Student: What is the target, and where does the binder sit?

Tutor: It is eL27, a protein of the large ribosomal subunit. The binder, a nanobody, covers a patch of strands, loops and helices that includes the target's C-terminal tail. All structures and binding outcomes here are computed predictions, not measurements.

Student: The target sequence is: MGKFMKPGKVVLVLAGRYSGRKAVIVKNIDDGTSDRPYSHALVAGIDRYPRKVTAAMGKKKIAKRSKIKSFVKVYNYNHLMPTRYSVDIPLDKTVVNKDVFRDPALKRKARREAKVKFEERYKTGKNKWFFQKLRF

The starting binder is: EVQLVESGGGLVQAGGSLRLFCAASGFTSGGSTEAWLRQAPGKRREWVALIDDDGNPKYAKSVKDRFTISRDNAKNTVSLQMNSLKPEDTAIYFCAKLEIVNGFMFLSWGQGTQVTVSS

Predicted structure:
Amino acid sequence: MGKFMKPGKVVLVLAGRYSGRKAVIVKNIDDGTSDRPYSHALVAGIDRYPRKVTAAMGKKKIAKRSKIKSFVKVYNYNHLMPTRYSVDIPLDKTVVNKDVFRDPALKRKARREAKVKFEERYKTGKNKWFFQKLRF
Amino acid sequence: EVQLVESGGGLVQAGGSLRLFCAASGFTSGGSTEAWLRQAPGKRREWVALIDDDGNPKYAKSVKDRFTISRDNAKNTVSLQMNSLKPEDTAIYFCAKLEIVNGFMFLSWGQGTQVTVSS
Repeated sequence: MGKFMKPGKVVLVLAGRYSGRKAVIVKNIDDGTSDRPYSHALVAGIDRYPRKVTAAMGKKKIAKRSKIKSFVKVYNYNHLMPTRYSVDIPLDKTVVNKDVFRDPALKRKARREAKVKFEERYKTGKNKWFFQKLRF
Repeated sequence: EVQLVESGGGLVQAGGSLRLFCAASGFTSGGSTEAWLRQAPGKRREWVALIDDDGNPKYAKSVKDRFTISRDNAKNTVSLQMNSLKPEDTAIYFCAKLEIVNGFMFLSWGQGTQVTVSS
């Protein structure tokens, strides 16, 4: 169970506001904590995916469509479906951690860190499947 | 596009067993993960068991050692053997299939089958 919830693993959110979104494990807590005595994980994910772009589009339109809205949240493992896929997106752990939920300003900084790093990776063309909406 | 149909649900007494089946139709490609999820009344949907494309199963802690996921590739079916059932296992059970096709990740869900465990 715990080995497939390692940092960098891609998961699907199954419940709550972000149901259907892809996220990456930032920190896994396989044995729980005293205040959360169940397996849980901090994830960073994509709330609003970038829109499709073509070579015919101008630079301004491409930039607008390439913006990402991110989220950070703690989930019970039961609400995360693990996948076999991983991404190596380097999130600054001093910014994106569980302590940010004590303070709205820290939470906003954590979301921004994730947004910046996701947008940087998206622009490289790597991990394209991560940056596309889940198809049904 | 994949369509999934669950069957095998029903009413069973605590301590009993049921076997759920999930039949898939439509075209699929390699690299898929099949899973069972459940949703109890008033609760959020949660994953129960999964089996990756190499056939390796994984289980939620609450069902480990009681439930067994199996796949029959020849029949394109996935099953969930549920033993030692408890009232808290009462839920609608869904099968799901996650696959990548041409660089796109697809998730398919069935309509679900009700499992009710009486005390």

Call the best design so far the template. Does editing its aspartate 53 to tryptophan and methionine 105 to aspartate weaken binding?

Tutor: Yes, predicted binding weakens, and the mutant has no reliable placement. In the template, Asp53 forms a salt bridge with target Arg84, while Met105 lies against target Tyr85, Trp129 and Leu134. Losing the bridge or putting charge among those hydrophobic groups could each hurt.

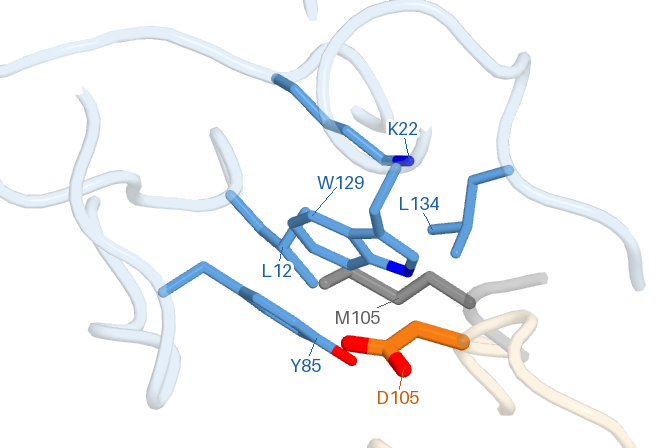
Methionine 105 to aspartate, old side chain gray and new orange, with target residues including Tyr85, Trp129 and Leu134 in blue. Each close-up shows one of several predicted models, with close polar atoms joined by dashes; a bond that most other predictions lack is treated as absent in the text.

Student: What happens with glycine 103 to serine and leucine 107 to arginine?

Tutor: Predicted binding decreases, with no convincing complex. Binder Gly103 only grazes the target, whereas Leu107 rests on target Leu134 and Phe136, so a charged arginine there is the likelier cause.

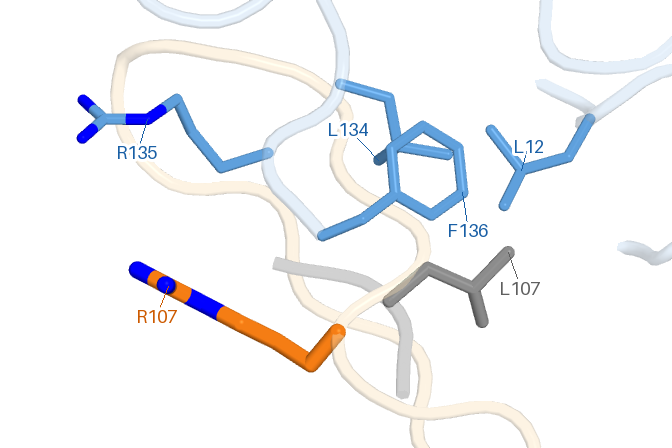
Leucine 107 to arginine, overlaid on the template's pose, near target Leu134 and Phe136.

Student: Is binding worse or better with isoleucine 100 to methionine?

Tutor: Far better, the prediction says, so this becomes the template. Met100 keeps the contact with target Tyr85 and adds Trp129, though binder Leu37 leaves target Leu14. The longer, unbranched chain probably lets it reach both rings.

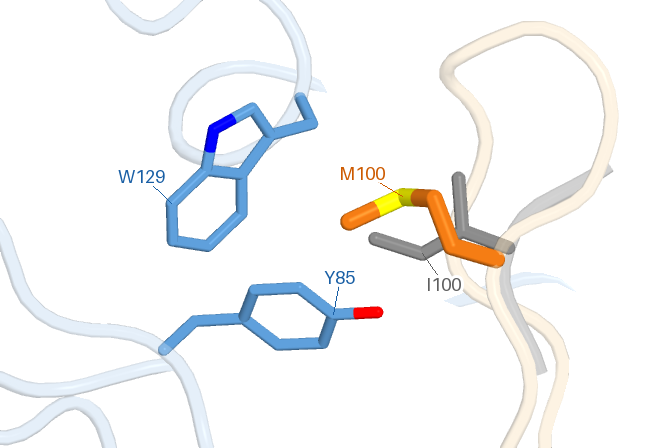
Isoleucine 100 to methionine beside target Tyr85 and Trp129.

Student: How does methionine 100 to phenylalanine look?

Tutor: Poor; modelled binding deteriorates sharply. Phe100 still meets target Tyr85 and Trp129, but binder Met105 loses target Leu134. A rigid ring may disturb neighbouring packing that flexible methionine accommodates.

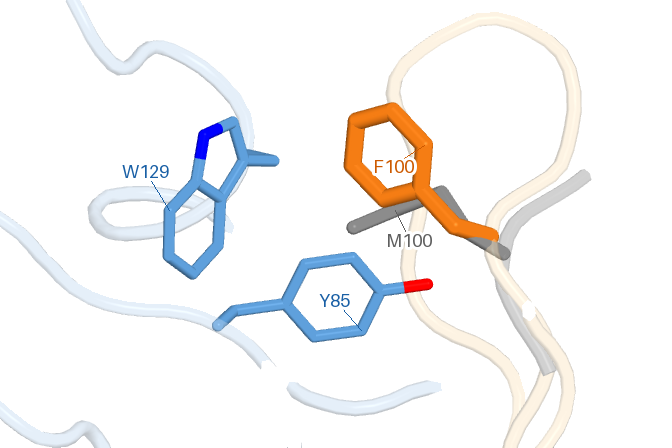
Methionine 100 to phenylalanine beside target Tyr85 and Trp129.

Student: How is recognition altered by leucine 50 to tyrosine, lysine 58 to methionine, glycine 103 to tyrosine and phenylalanine 104 to serine?

Tutor: Predicted recognition worsens. Binder positions 50 and 58 keep their partners, Met58 adds target Met1, and Tyr103 only skims the surface. Binder Ser104 trades packing against target Gln132 and Arg135 for a hydrogen bond to Gln132. That may be a poor exchange, though no edit is isolated.

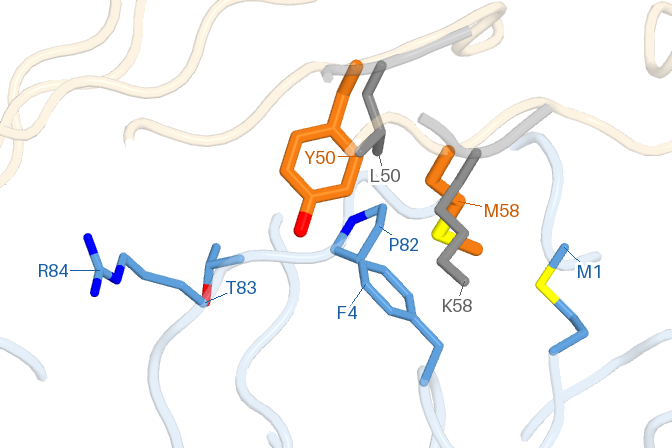
Leucine 50 to tyrosine and lysine 58 to methionine near target Met1, Phe4 and Pro82.

Student: Does a mutant with threonine 33 to valine, aspartate 53 to asparagine, phenylalanine 106 to valine and leucine 107 to histidine bind less well?

Tutor: Yes, far less well in the prediction, which cannot place it confidently. It gives up the charge facing target Arg84, the ring against target Arg135 and the leucine on target Leu134 and Phe136. Any could matter.

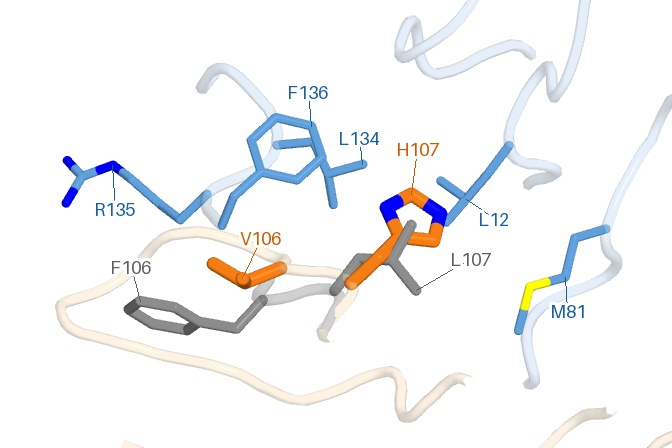
Leucine 107 to histidine and phenylalanine 106 to valine, overlaid on the template's pose, near target Leu134, Arg135 and Phe136.

Student: Suppose I introduce aspartate 53 to glutamate, lysine 58 to tyrosine, phenylalanine 104 to tyrosine and phenylalanine 106 to threonine. What happens?

Tutor: Predicted binding increases, and all four enter the template. Each keeps its target partners: Arg84 for position 53, Phe4 for 58, Gln132 and Arg135 for 104, and Arg135 for 106. Binder Met105 also gains target Lys22. Tyrosine may suit target Phe4 better than lysine does, but the contacts single out no edit.

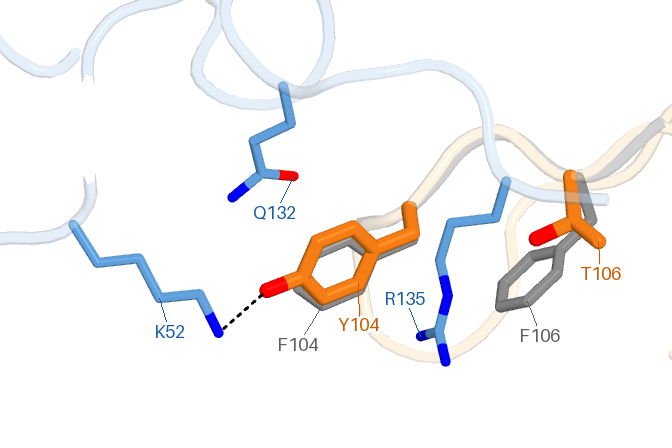
Phenylalanine 104 to tyrosine and phenylalanine 106 to threonine near target Lys52, Gln132 and Arg135.

Student: Worse or better with leucine 50 to lysine, glutamate 53 to lysine, methionine 100 to leucine and tyrosine 104 to proline?

Tutor: Far worse, by prediction, with no dependable arrangement. The lysines would bring charge to the target's nonpolar Phe4 and Pro82 and repel its Arg84, while proline may distort the binder's CDR3 loop.

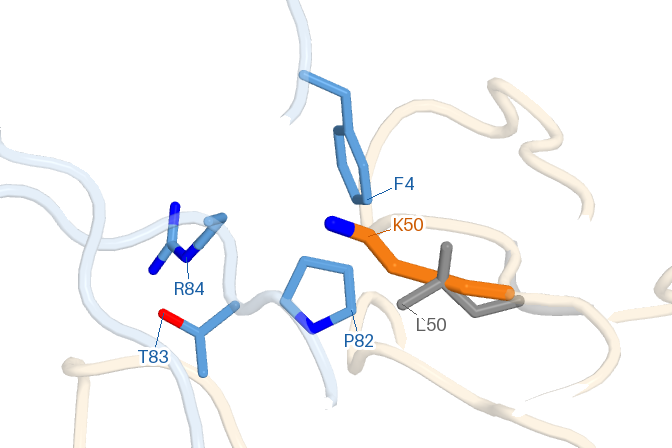
Leucine 50 to lysine, overlaid on the template's pose, near target Phe4 and Pro82.

Student: How do glutamate 53 to proline and methionine 105 to leucine look?

Tutor: Poor; computed binding deteriorates. Pro53 touches target Arg84 but cannot form the salt bridge, and Leu105 misses target Lys22 and Trp129. Binder Trp47 and Leu50 also lose target Pro82 and Phe4 respectively, suggesting a wider shift.

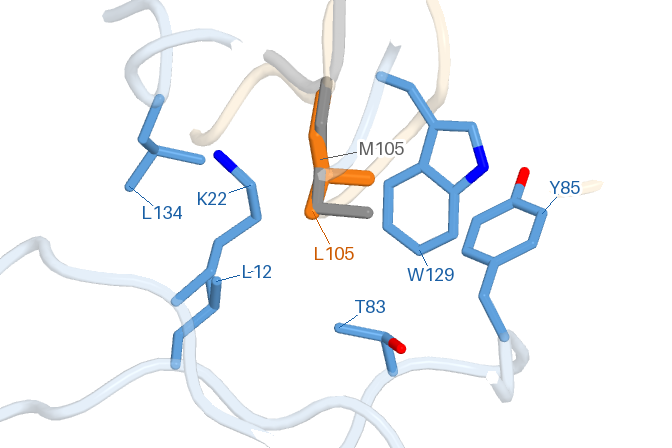
Methionine 105 to leucine near target Lys22, Tyr85, Trp129 and Leu134.

Student: How do those two edits alter recognition alongside threonine 33 to isoleucine and glutamate 34 to aspartate?

Tutor: Predicted recognition worsens against the template. Binder Ile33 gains target Thr83 and Arg84, while position 34 still has no stable contact. The losses at 53 and 105 recur, and the new packing apparently cannot compensate.

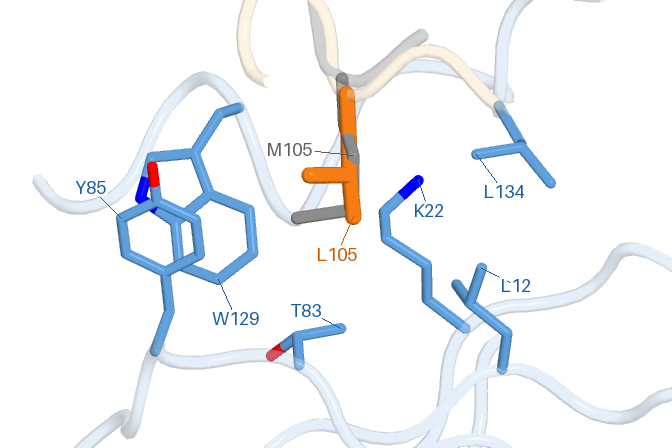
Methionine 105 to leucine in this mutant, near target Lys22, Tyr85, Trp129 and Leu134.

Student: Does the glycine 31 to aspartate mutant bind less well?

Tutor: No, it is predicted to bind about as well, so the template stays. Neither residue makes lasting contact with the target.

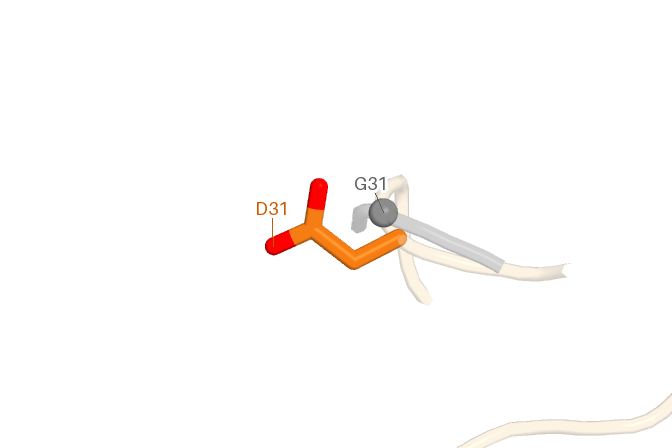
Glycine 31 to aspartate, with no target residue close enough to draw.

Student: What happens with tyrosine 58 to phenylalanine and methionine 105 to glutamate?

Tutor: Predicted binding decreases greatly. Phe58 keeps target Phe4. Glu105 forms a salt bridge with target Lys22 but loses Trp129 and Leu134. Binder Met100 also leaves both its aromatic partners, and Tyr104 leaves target Gln132. A charge pair seems a poor substitute for this hydrophobic cluster.

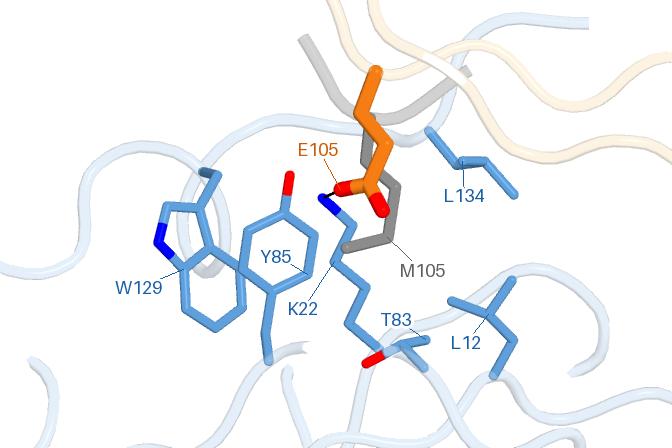
Methionine 105 to glutamate near target Lys22, Tyr85, Trp129 and Leu134.

Student: Is binding worse or better with leucine 50 to phenylalanine, glutamate 53 to phenylalanine, glycine 103 to arginine and leucine 107 to tryptophan?

Tutor: It is expected to be far worse, and no trustworthy complex emerges. Binder Leu107 fits against target Met81, Leu134 and Phe136, where tryptophan may be too large, but all four edits add bulk.

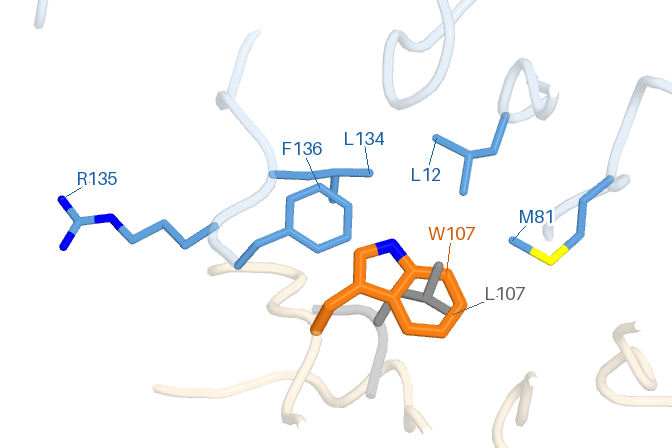
Leucine 107 to tryptophan, overlaid on the template's pose, near target Met81, Leu134 and Phe136.

Student: How do leucine 50 to glycine, tyrosine 59 to glycine, methionine 100 to proline and tyrosine 104 to tryptophan look?

Tutor: Very poor; predicted binding falls steeply and the binder's position is uncertain. Gly50 has no side chain for target Phe4 and Pro82, and Pro100 probably cannot span target Tyr85 and Trp129. Both loops may also change shape.

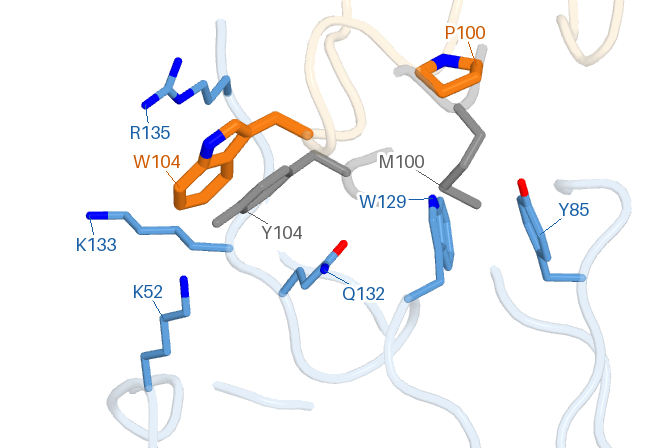
Tyrosine 104 to tryptophan and methionine 100 to proline, overlaid on the template's pose, near target Tyr85, Trp129, Gln132 and Arg135.

Student: How do leucine 98 to asparagine and methionine 105 to leucine alter recognition?

Tutor: Predicted recognition improves, and both join the template. Asn98 keeps target Leu12 and Thr83, and adds a hydrogen bond to the backbone of target Pro82. Leu105 retains methionine's partners and adds target Thr83. The gain comes despite losses, including binder Glu46's hydrogen bond to target Asn78 and Glu53's salt bridge. Neither edit earns sole credit, but the earlier Leu105 mutants may have suffered from Pro53 or from lacking Asn98.

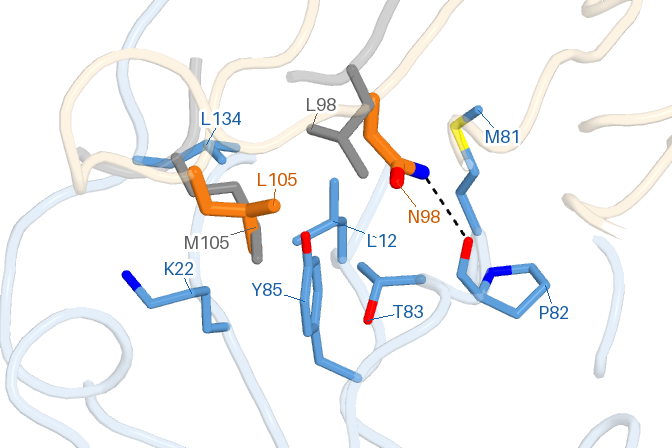
Methionine 105 to leucine and leucine 98 to asparagine near target Leu12, Pro82, Thr83 and Tyr85.

Student: Do glycine 31 to aspartate and threonine 33 to isoleucine weaken binding?

Tutor: No, predicted binding is about equal, and neither is kept. Both positions previously just brushed the target. Now Asp31 forms a salt bridge with target Arg84, Ile33 meets target Thr83 and Arg84, and binder Glu53 pairs with target Lys9. The contacts do not explain why no benefit follows.

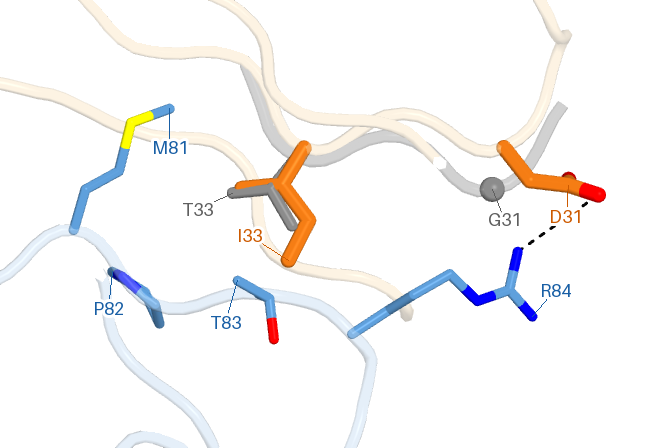
Threonine 33 to isoleucine and glycine 31 to aspartate near target Thr83 and Arg84.

Student: What happens with valine 101 to aspartate?

Tutor: Computed binding stays roughly put, and the template is unchanged. Valine has no stable contact, and aspartate only grazes target Arg135. Binder Leu105 loses target Trp129 without evident cost.

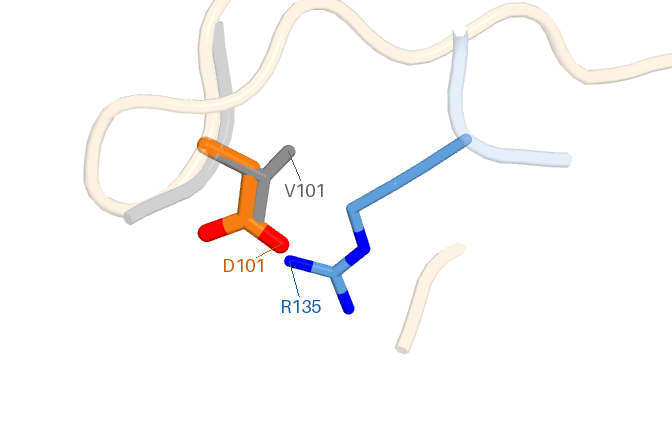
Valine 101 to aspartate near target Arg135.

Student: Worse or better with glycine 30 to lysine?

Tutor: Most likely neither, by prediction, so it is not kept. Glycine scarcely reaches target Arg84, and lysine finds no steady partner.

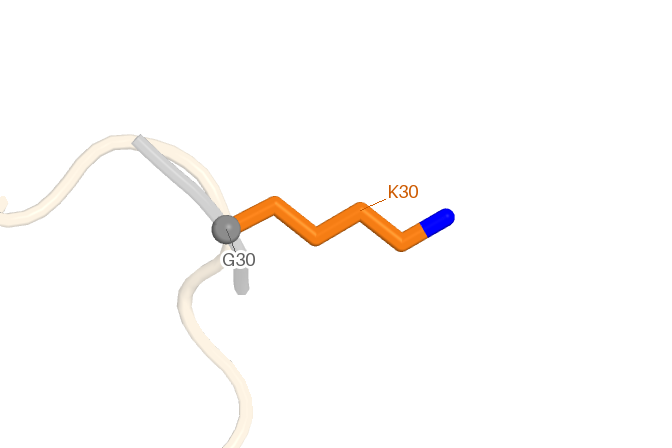
Glycine 30 to lysine, with no target residue close enough to draw.

Student: Which design is best overall?

Tutor: The template carrying Glu53, Tyr58, Asn98, Met100, Tyr104, Leu105 and Thr106. It is predicted to bind far better than the start, with a confidently modelled interface.

Its sequence is: EVQLVESGGGLVQAGGSLRLFCAASGFTSGGSTEAWLRQAPGKRREWVALIDEDGNPYYAKSVKDRFTISRDNAKNTVSLQMNSLKPEDTAIYFCAKNEMVNGYLTLSWGQGTQVTVSS

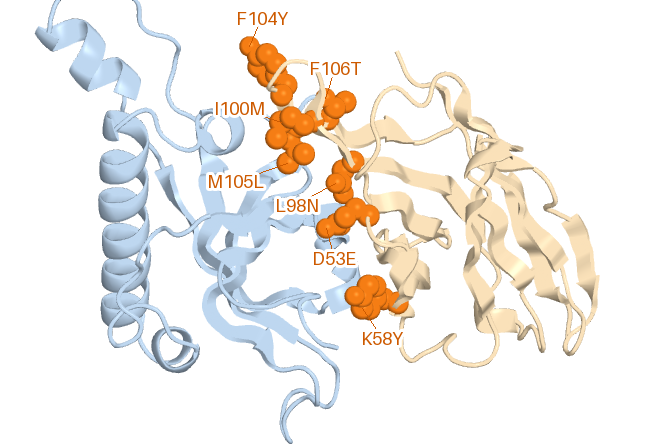
The final complex, target pale blue and binder pale orange, with side chains that differ from the start as orange spheres.

Student: So what does this target want from a binder?

Tutor: The predictions favor a hydrophobic CDR3 face: methionine at 100 against target Tyr85 and Trp129, leucine or methionine at 105 beside it, and leucine at 107 against target Leu134 and Phe136. Positions 105 and 107 also make backbone hydrogen bonds with target Arg135. Only Met100's benefit is isolated.

In combination, they favor asparagine at 98 for the target's Pro82 backbone, tyrosines at 58 and 104, threonine at 106 and an acidic residue at 53, although its salt bridge seems dispensable. Binder Leu50 covers target Pro82, and the unedited framework Trp47 holds target Phe4, Tyr77 and Asn78.

They disfavor phenylalanine at 100 and, judging from combined edits, acids at 105, charged or bulkier residues at 50 and 107, and prolines in the contacting loops. Extra charges at peripheral positions 30, 31 and 101 bring no predicted gain.